The target is a phosphotyrosine protein phosphatase I domain-containing protein from mosquitoes (Culicidae).

Target sequence: MKVLFVCIGNSCRSPMAESVLKSMASEHGLTDWYVDSAALREWNVGRGPEERALAVLAEHGLTSDHVGRLIRADDFRQFDYVFGMDESNVADLLHRAPVDGRAKIELLGNYRGKELDRIIIDPYFEHGIHGFRRCFDQIMICCANFIKTHGRTGQ

Starting minibinder: NKESKKMLRRMLWYYRSLEAELQEAQRRLRAGIEPRAARTEIKIVQHDMRQQRRKIRRQRAKIAREAAQ

The two are predicted to dock like this:
């Protein structure tokens, strides 16, 4: 299983999702899973995750050494899933996808379950850490449900 | 306040990046280079620019309230 998380800047939501799913896959013995993240814009290319994202990860014993990068056409050929965080991300991903791409492109929030908001709102311009914790909690639920759906028994 | 003004400068920087993307997509449309793709890019970038303008407006109001205190 190869999973790519995408947000506009690859500094907040997508690196948190990458770290969470890597950790969960490791805990479930899913050693053949490959997890990465990428950006739709070049704003943070070459930089590590935003400090509030790293702080929230640390609250849960997680880290990230990810370096921001742009999504590439070949990502749609190499990954099984390419997740957007909000509807603008998914629209942009569908636009960029090459004709011969094989990745499933959808909202990560589709794995949230029922009756909760499927949109993981960009926390970058919110004051303080609360928005990052909200995103992390959403990401945790979605990644857990994704593994429940596709872990060992489905692969 | 310094942190609020720093945030506004970052918001404006991102907005200018989106403006450059819009101008390039519009150039391709006028030149007839992949016009359907260029039209779709224009719509996506314009949506992102609208969202960024809303954030900028809120931030300017926040700075104005801070200055009045």
């Amino acid at each position: 299983m190869k999973v790519l998380f995408v947000c506009i800047g690859n500094s907040c939501r997508s690196p948190m999702a990458e770290s969470v799913l890597k950790s969960m896959a490791s805990e479930h013995g899913l050693t053949d899973w490959y997890v990465d993240s990428a950006a739709l814009r070049e704003w943070n290319v070459g930089r590590g995750p935003e400090e509030r994202a790293l702080a929230v990860l640390a609250e849960h014993g997680l880290t990230s050494d990810h370096v921001g990068r742009l999504i590439r056409a070949d990502d749609f050929r190499q990954f099984d899933y390419v997740f957007g965080m909000d509807e603008s991300n998914v629209a942009d991903l569908l636009h960029r996808a090459p004709v011969d791409g094989r990745a499933k492109i959808e909202l990560l929030g589709n794995y949230r379950g029922k009756e909760l908001d499927r949109i993981i709102i960009d926390p970058y311009f919110e004051h303080g850490i609360h928005g990052f914790r909200r995103c992390f909690d959403q990401i945790m639920i979605c990644c857990a449900n994704f593994i429940k759906t596709h872990g060992r028994t489905g692969q | 306040n310094k942190e609020s003004k720093k945030m506004l400068r970052r918001m404006l920087w991102y907005y200018r990046s989106l403006e450059a993307e819009l101008q390039e997509a519009q150039r391709r449309l006028r030149a007839g280079i992949e016009p359907r793709a260029a039209r779709t890019e224009i719509k996506i970038v314009q949506h992102d620019m609208r969202q960024q303008r809303r954030k900028i407006r809120r931030q300017r109001a926040k700075i104005a309230r801070e200055a009045a205190q």

All structures and binding effects described here are computed, and none is measured.

## Mutant 1: H47I

H47, on the binder's second helix, only grazes target S88. Per the model, H47I probably boosts affinity for the target, and this mutant becomes the incumbent. The isoleucine also just grazes S88, so the local contacts do not explain the gain. A salt bridge does appear between binder K55 and target D122, but its link to the swap is unclear.

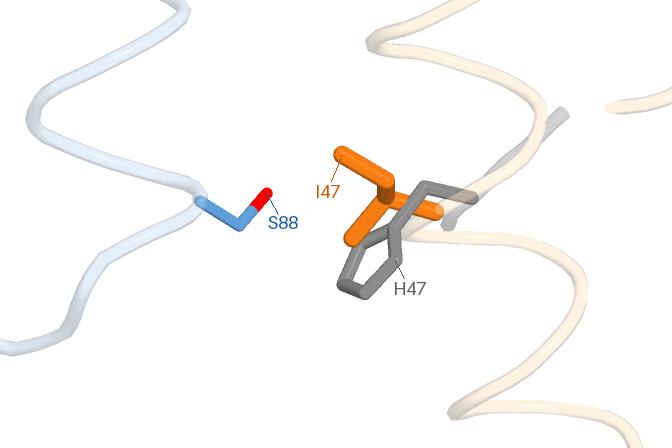
H47I beside target S88, with the old side chain in gray, the new one in orange and the target in blue. The close-ups each come from a single predicted structure, whose polar contacts are dashed; the discussion ignores those that don't recur across predictions.

## Mutant 2: D48T

Next door, binder D48 forms a salt bridge with target R41 and a hydrogen bond with S88, while lying close to the like charge of D92. If D48T is applied, binding is predicted to drop sharply, and the incumbent stays. The mutant cannot be placed reliably on the target. Threonine is neutral, so losing the salt bridge probably costs much more than relieving the repulsion returns.

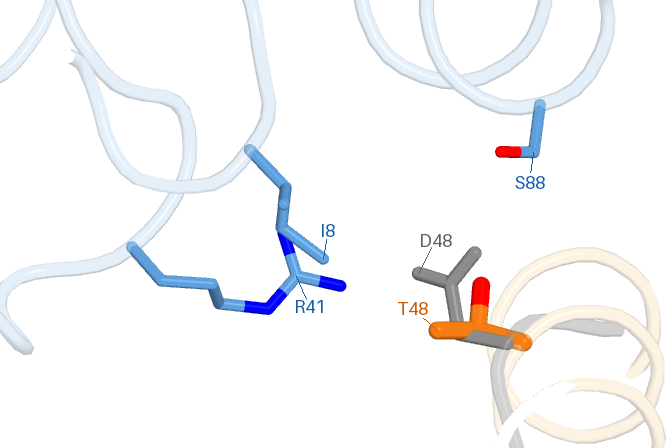
D48T with target I8, R41 and S88.

## Mutant 3: W13K

W13, on the binder's first helix, rests against target W43. After W13K, the binder is expected to hold on about as tightly as the incumbent does, and the swap is not kept. The lysine finds no lasting partner on the target, which suggests that this particular aromatic contact contributes little.

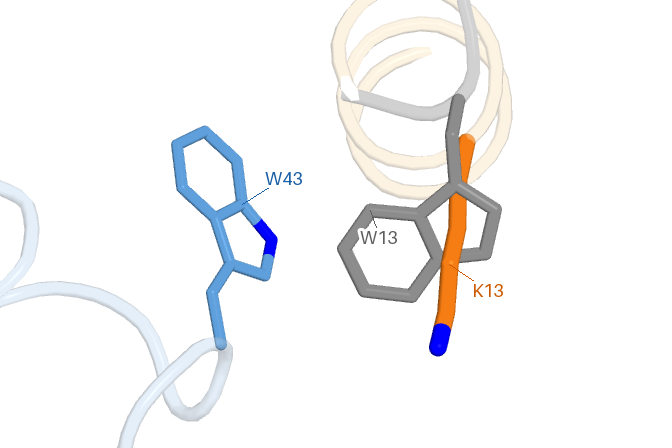
W13K next to target W43.

## Mutant 4: A37S

Binder A37, early in the second helix, brushes target H95. With the incumbent as the baseline, A37S leaves predicted affinity about level, so alanine stays. Serine makes the same glancing contact, and its hydroxyl apparently finds nothing useful to do.

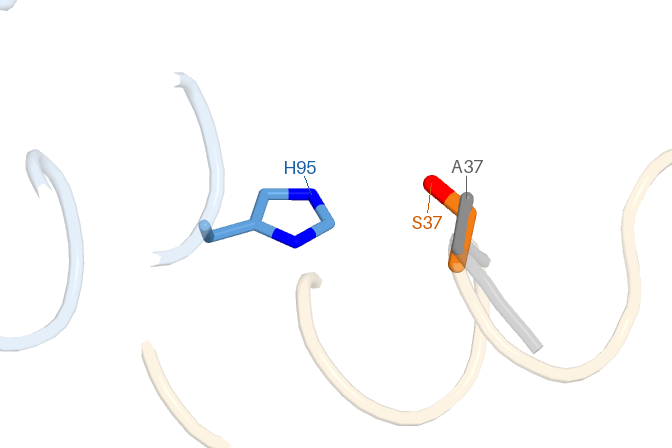
A37S near target H95.

## Mutant 5: D48Y

This swap puts an aromatic ring in place of the binder carboxylate that engages target R41 and S88. In silico, the D48Y mutant's affinity declines relative to the incumbent, and it is set aside.

The tyrosine packs against target I8 and S88 and hydrogen bonds to D92 and the S88 backbone, while binder Q52 reaches target F125. However, position 48 loses its salt bridge, as does binder K55, and binder E41 loses a hydrogen bond to target H95. The new contacts may explain why tyrosine fares less badly than threonine, but they do not seem to replace the charge pair with R41.

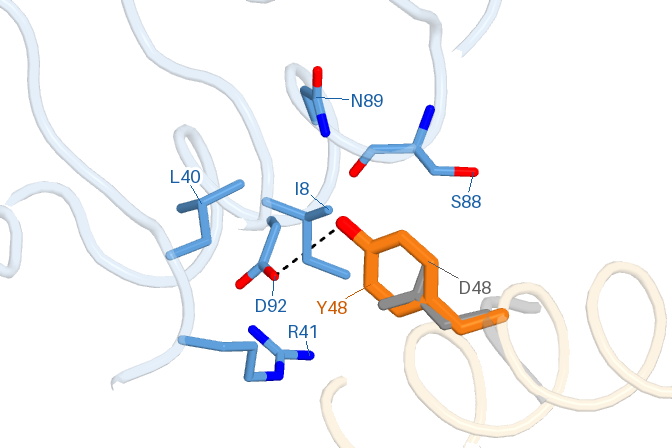
D48Y among target I8, L40, R41, S88, N89 and D92.

## Mutant 6: K55H

Farther along the second helix, binder K55 pairs with target D122 and lies against F125. The model suggests that K55H boosts affinity, and the swap joins H47I in the incumbent.

Histidine gives up the salt bridge but stays on F125, where binder Q52 now packs too. Binder R10, meanwhile, stops packing against target Y124. My reading is that covering the F125 ring is worth more than the pairing with D122.

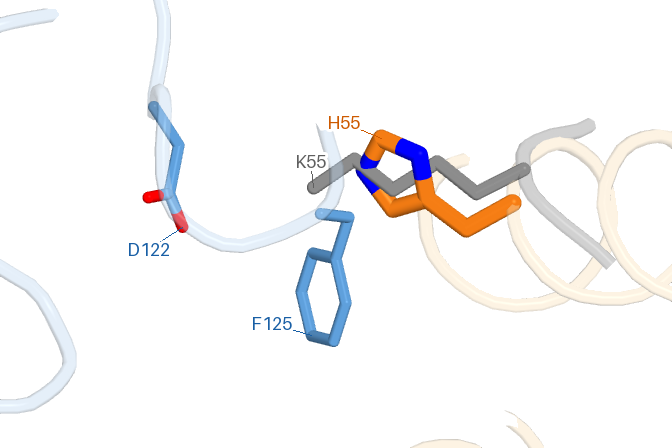
K55H with target D122 and F125.

## Mutant 7: S17W

Binder S17, on the first helix, sits against target W43 and hydrogen bonds to it. With S17W applied, computed binding falls steeply, so serine is retained.

The tryptophan touches target R41 and W43 but lacks the hydrogen bond. Its binder neighbours lose packing: Y14 with target Y124, L18 with W43, and E21 with R41. Binder M7 and R10 pick up contacts with target H127 and Y124, respectively, though R10 also nears the like charge of target R52. The bulky ring appears to push the helix out of its seat.

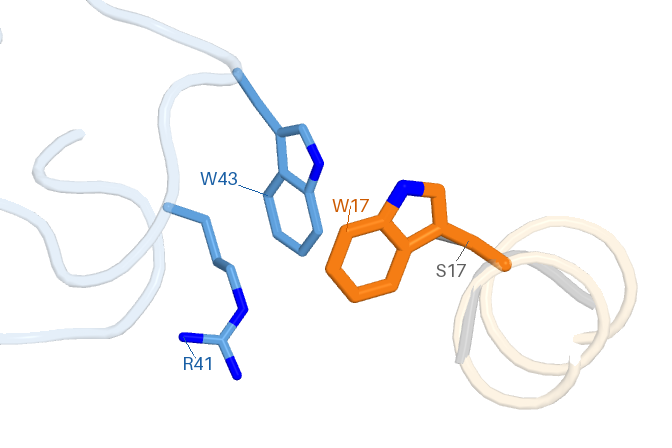
S17W with target R41 and W43, the old binder superposed on the new pose.

## Mutant 8: I44N

I44, on the binder's second helix, lies across A91, D92 and H95 of a target helix. After I44N, the modelled binder holds on far more loosely than the incumbent, and the swap is dropped. Asparagine keeps only the contact with A91. This spot probably needs a side chain that covers D92 and H95, which the small polar amide fails to do.

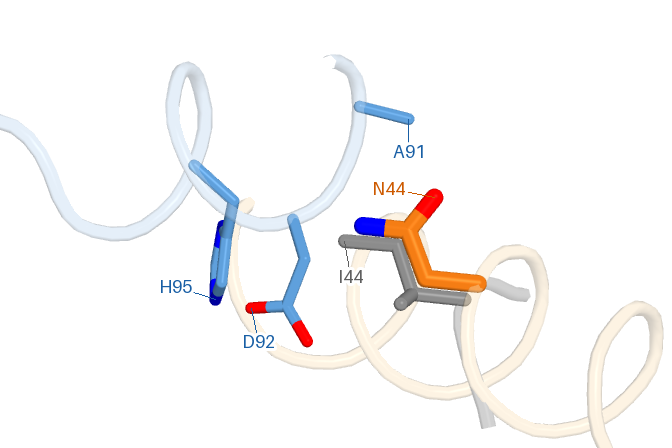
I44N facing target A91, D92 and H95.

## Mutant 9: E41L/D48K

Both swaps fall on the second helix, where binder E41 now only skims target H95 and D48 engages target R41 and S88. Against the incumbent, E41L/D48K greatly lowers predicted affinity, and neither swap is kept.

No dependable bound structure emerges. Lysine at 48 would put a positive charge beside target R41, making it the natural suspect given the earlier swaps there, but its effect cannot be separated from that of E41L.

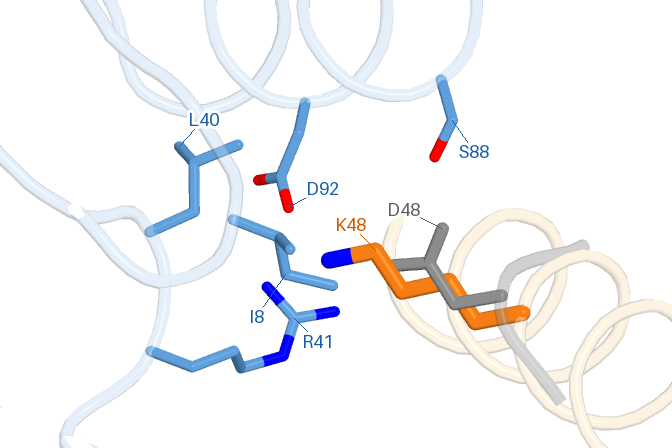
D48K with target I8, L40, R41, S88 and D92, the mutant superposed on the earlier design's pose.

## Mutant 10: Y14M

Binder Y14, on the first helix, nestles among the target's aromatic loop residues W43, Y124 and F125. In silico, the Y14M mutant's affinity improves over the incumbent, which it replaces.

Methionine touches the same rings. Binder R10 gains hydrogen bonds to target N44 and the W43 backbone, and binder L18 reaches target R41, while binder M7 leaves target F125 and binder I44 leaves target A91. The slimmer, flexible side chain may let the helix settle more comfortably against the W43 loop.

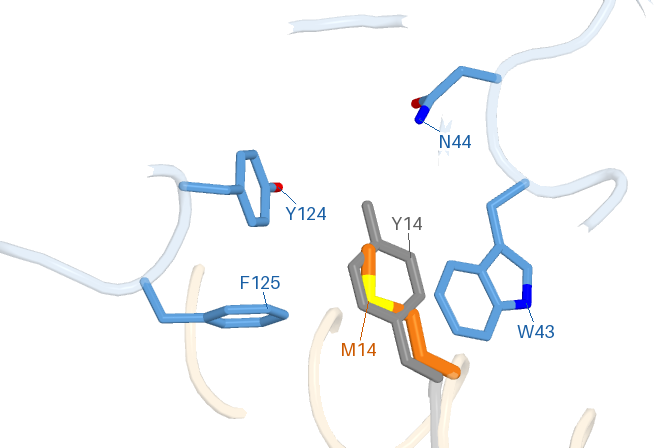
Y14M among target W43, N44, Y124 and F125.

## Mutant 11: L18M

A turn along the helix, binder L18 leans on target R41 and W43. Per the model, L18M probably makes little difference to affinity, and leucine stays. Methionine keeps the contact with W43 but not R41, so hydrophobic cover for the tryptophan looks like this position's main job.

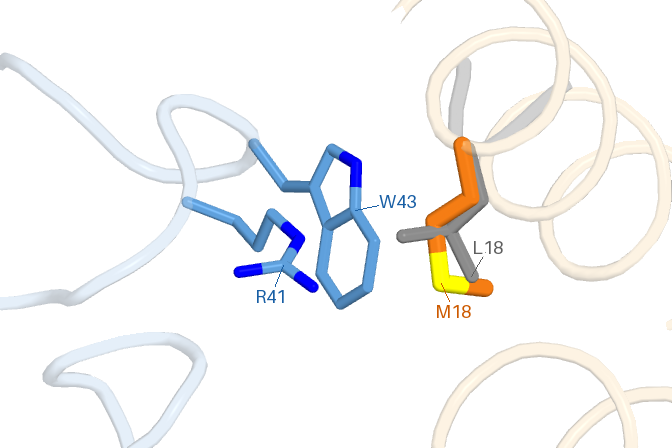
L18M beside target R41 and W43.

## Mutant 12: L18D

Here the same leucine, packed against target R41 and W43, gives way to a short acid. If L18D is applied, binding is expected to go down a long way, and the incumbent stands.

The aspartate forms a salt bridge with R41 but abandons W43. Binder E21 loses its own salt bridge and packing with R41, and binder S17 loses its hydrogen bond to W43. The new charge pair seems merely to displace an existing one, at the price of a hydrophobic contact.

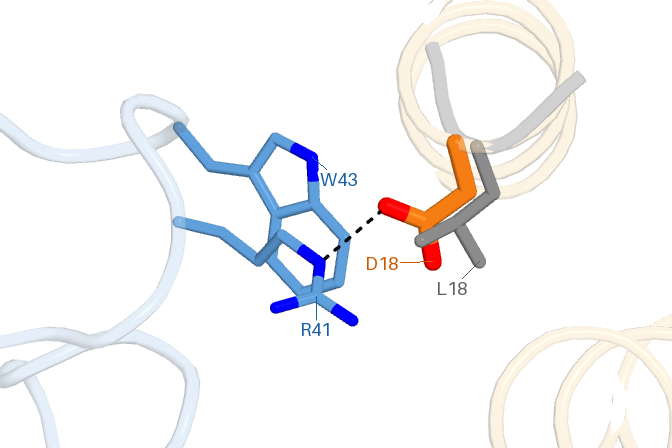
L18D with target R41 and W43.

## Mutant 13: E41H/K62Y

Toward opposite ends of the second helix, binder E41 and K62 make only glancing contact with target H95 and H127, respectively. After E41H/K62Y, the binder is predicted to hold on more tightly than the incumbent, and both swaps are carried forward.

Each new ring packs against its target histidine, and binder Q59 gains a hydrogen bond to H127. Fuller contact at the edges of the interface plausibly accounts for the gain, though neither swap can be credited alone.

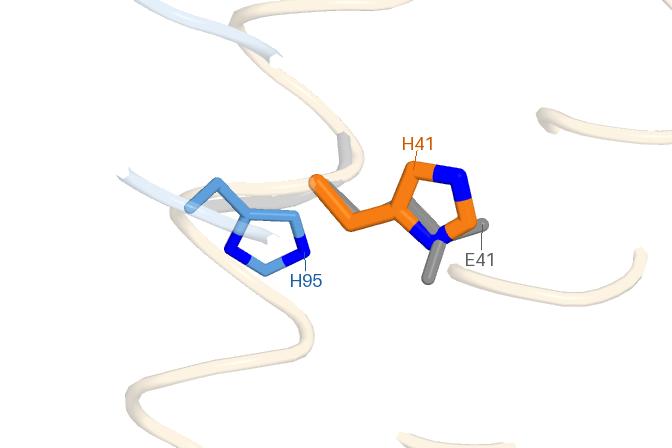
E41H next to target H95.

## Mutant 14: I44E

In the incumbent, binder I44 covers target D92 and H95. From that baseline, I44E lowers computed affinity, so isoleucine remains.

Glutamate still packs against both and hydrogen bonds to H95, but brings its charge close to D92. Binder H41 comes off H95, binder E21 stops packing against target R41, and the hydrogen bond to target W43 passes from binder S17 to the M14 backbone. Repulsion is a likely cost. The retained packing may explain why the penalty is milder than asparagine's, although the incumbents differ.

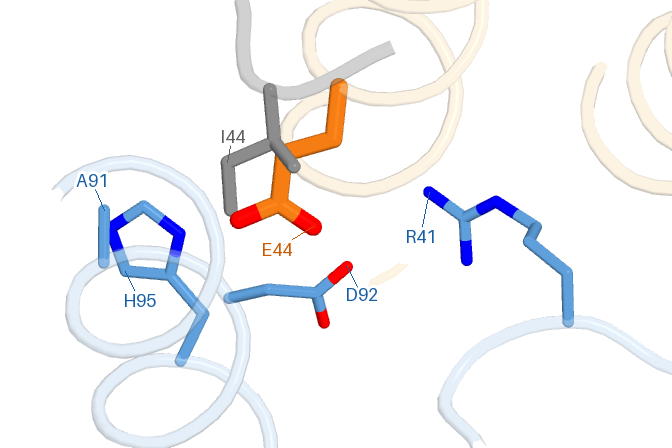
I44E with target R41, A91, D92 and H95.

## Mutant 15: H41G/V45E

On the second helix, binder H41 rests on target H95, and binder V45 just brushes target R41. In silico, the H41G/V45E mutant's affinity falls far below the incumbent's, and both swaps are discarded.

There is no trustworthy pose to inspect. Glycine removes the ring and tends to destabilize helices, while glutamate could disturb the charge pairs around target R41. Either or both could be responsible.

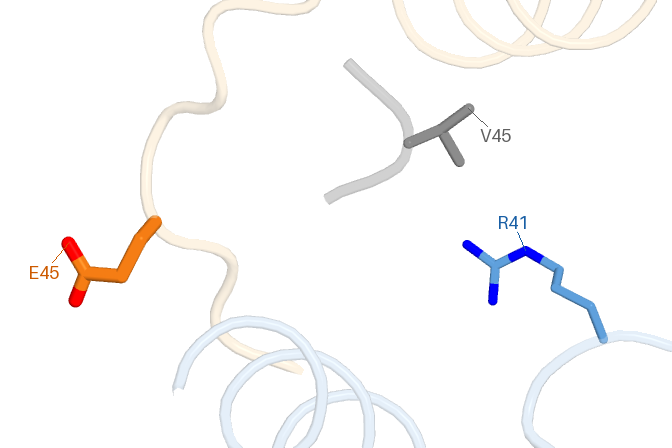
V45E near target R41, the mutant superposed on the earlier design's pose.

## Mutant 16: R10E

Binder R10, on the first helix, hydrogen bonds to target N44 and the W43 backbone, close to the positive charge of target R47. According to the model, R10E probably leaves affinity about where it is, and arginine stays. Glutamate hydrogen bonds to target Y124 instead. That bond and the relief from repulsion may roughly offset what is lost.

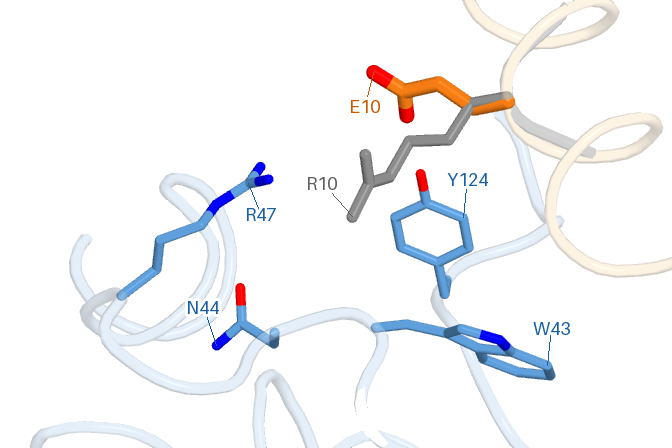
R10E with target W43, N44, R47 and Y124.

## Mutant 17: A37L

This swap enlarges binder A37, which only lightly touches target H95. If A37L is applied, predicted binding stays essentially flat, and the swap is not adopted. Leucine does pack against H95, but binder T40, H41 and I44 already do so. With serine also neutral, position 37 seems to have little to add.

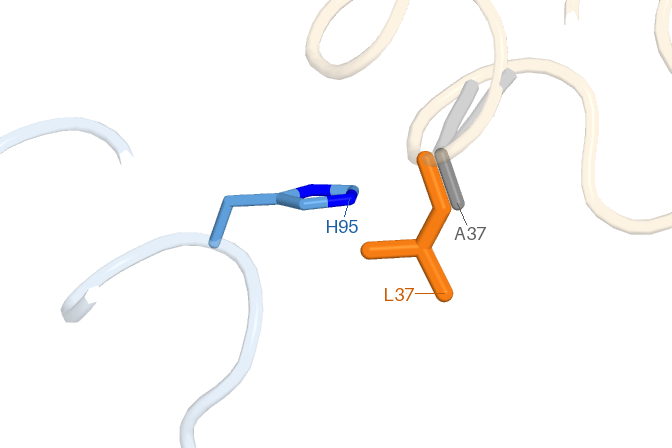
A37L beside target H95.

## What the target wants

The best design carries Y14M/E41H/H47I/K55H/K62Y. It is predicted to bind far better than the start, and its interface is modelled with confidence.

Best design: NKESKKMLRRMLWMYRSLEAELQEAQRRLRAGIEPRAARTHIKIVQIDMRQQRRHIRRQRAYIAREAAQ

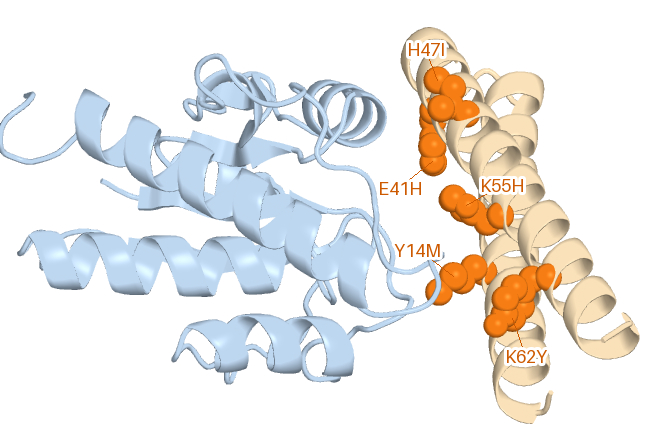
The whole final complex, with the target in pale blue, the binder in pale orange and side chains that differ from the start as orange spheres.

On the binder's first helix, the predictions favor hydrophobic side chains that fit the target's W43, Y124 and F125. That means methionine over tyrosine at 14, leucine or methionine at 18, and a small hydrogen-bonding serine at 17. Target R41 is held by binder E21 and D48, and every mutant replacing D48 is predicted to bind worse.

On the second helix, they favor isoleucine at 44 against target D92 and H95, and histidine at 55 against target F125. Histidine at 41 and tyrosine at 62, favored as a pair, cover target H95 and H127. Isoleucine is also preferred at 47, for no evident structural reason. Binder positions 10, 13 and 37 tolerate the swaps tried.

The predictions argue against bulk at 17, an acid at 18, polar or acidic side chains at 44, and loss of the carboxylate at 48. A new salt bridge or hydrogen bond is not expected to help when it disrupts the packing and charge pairs already in place.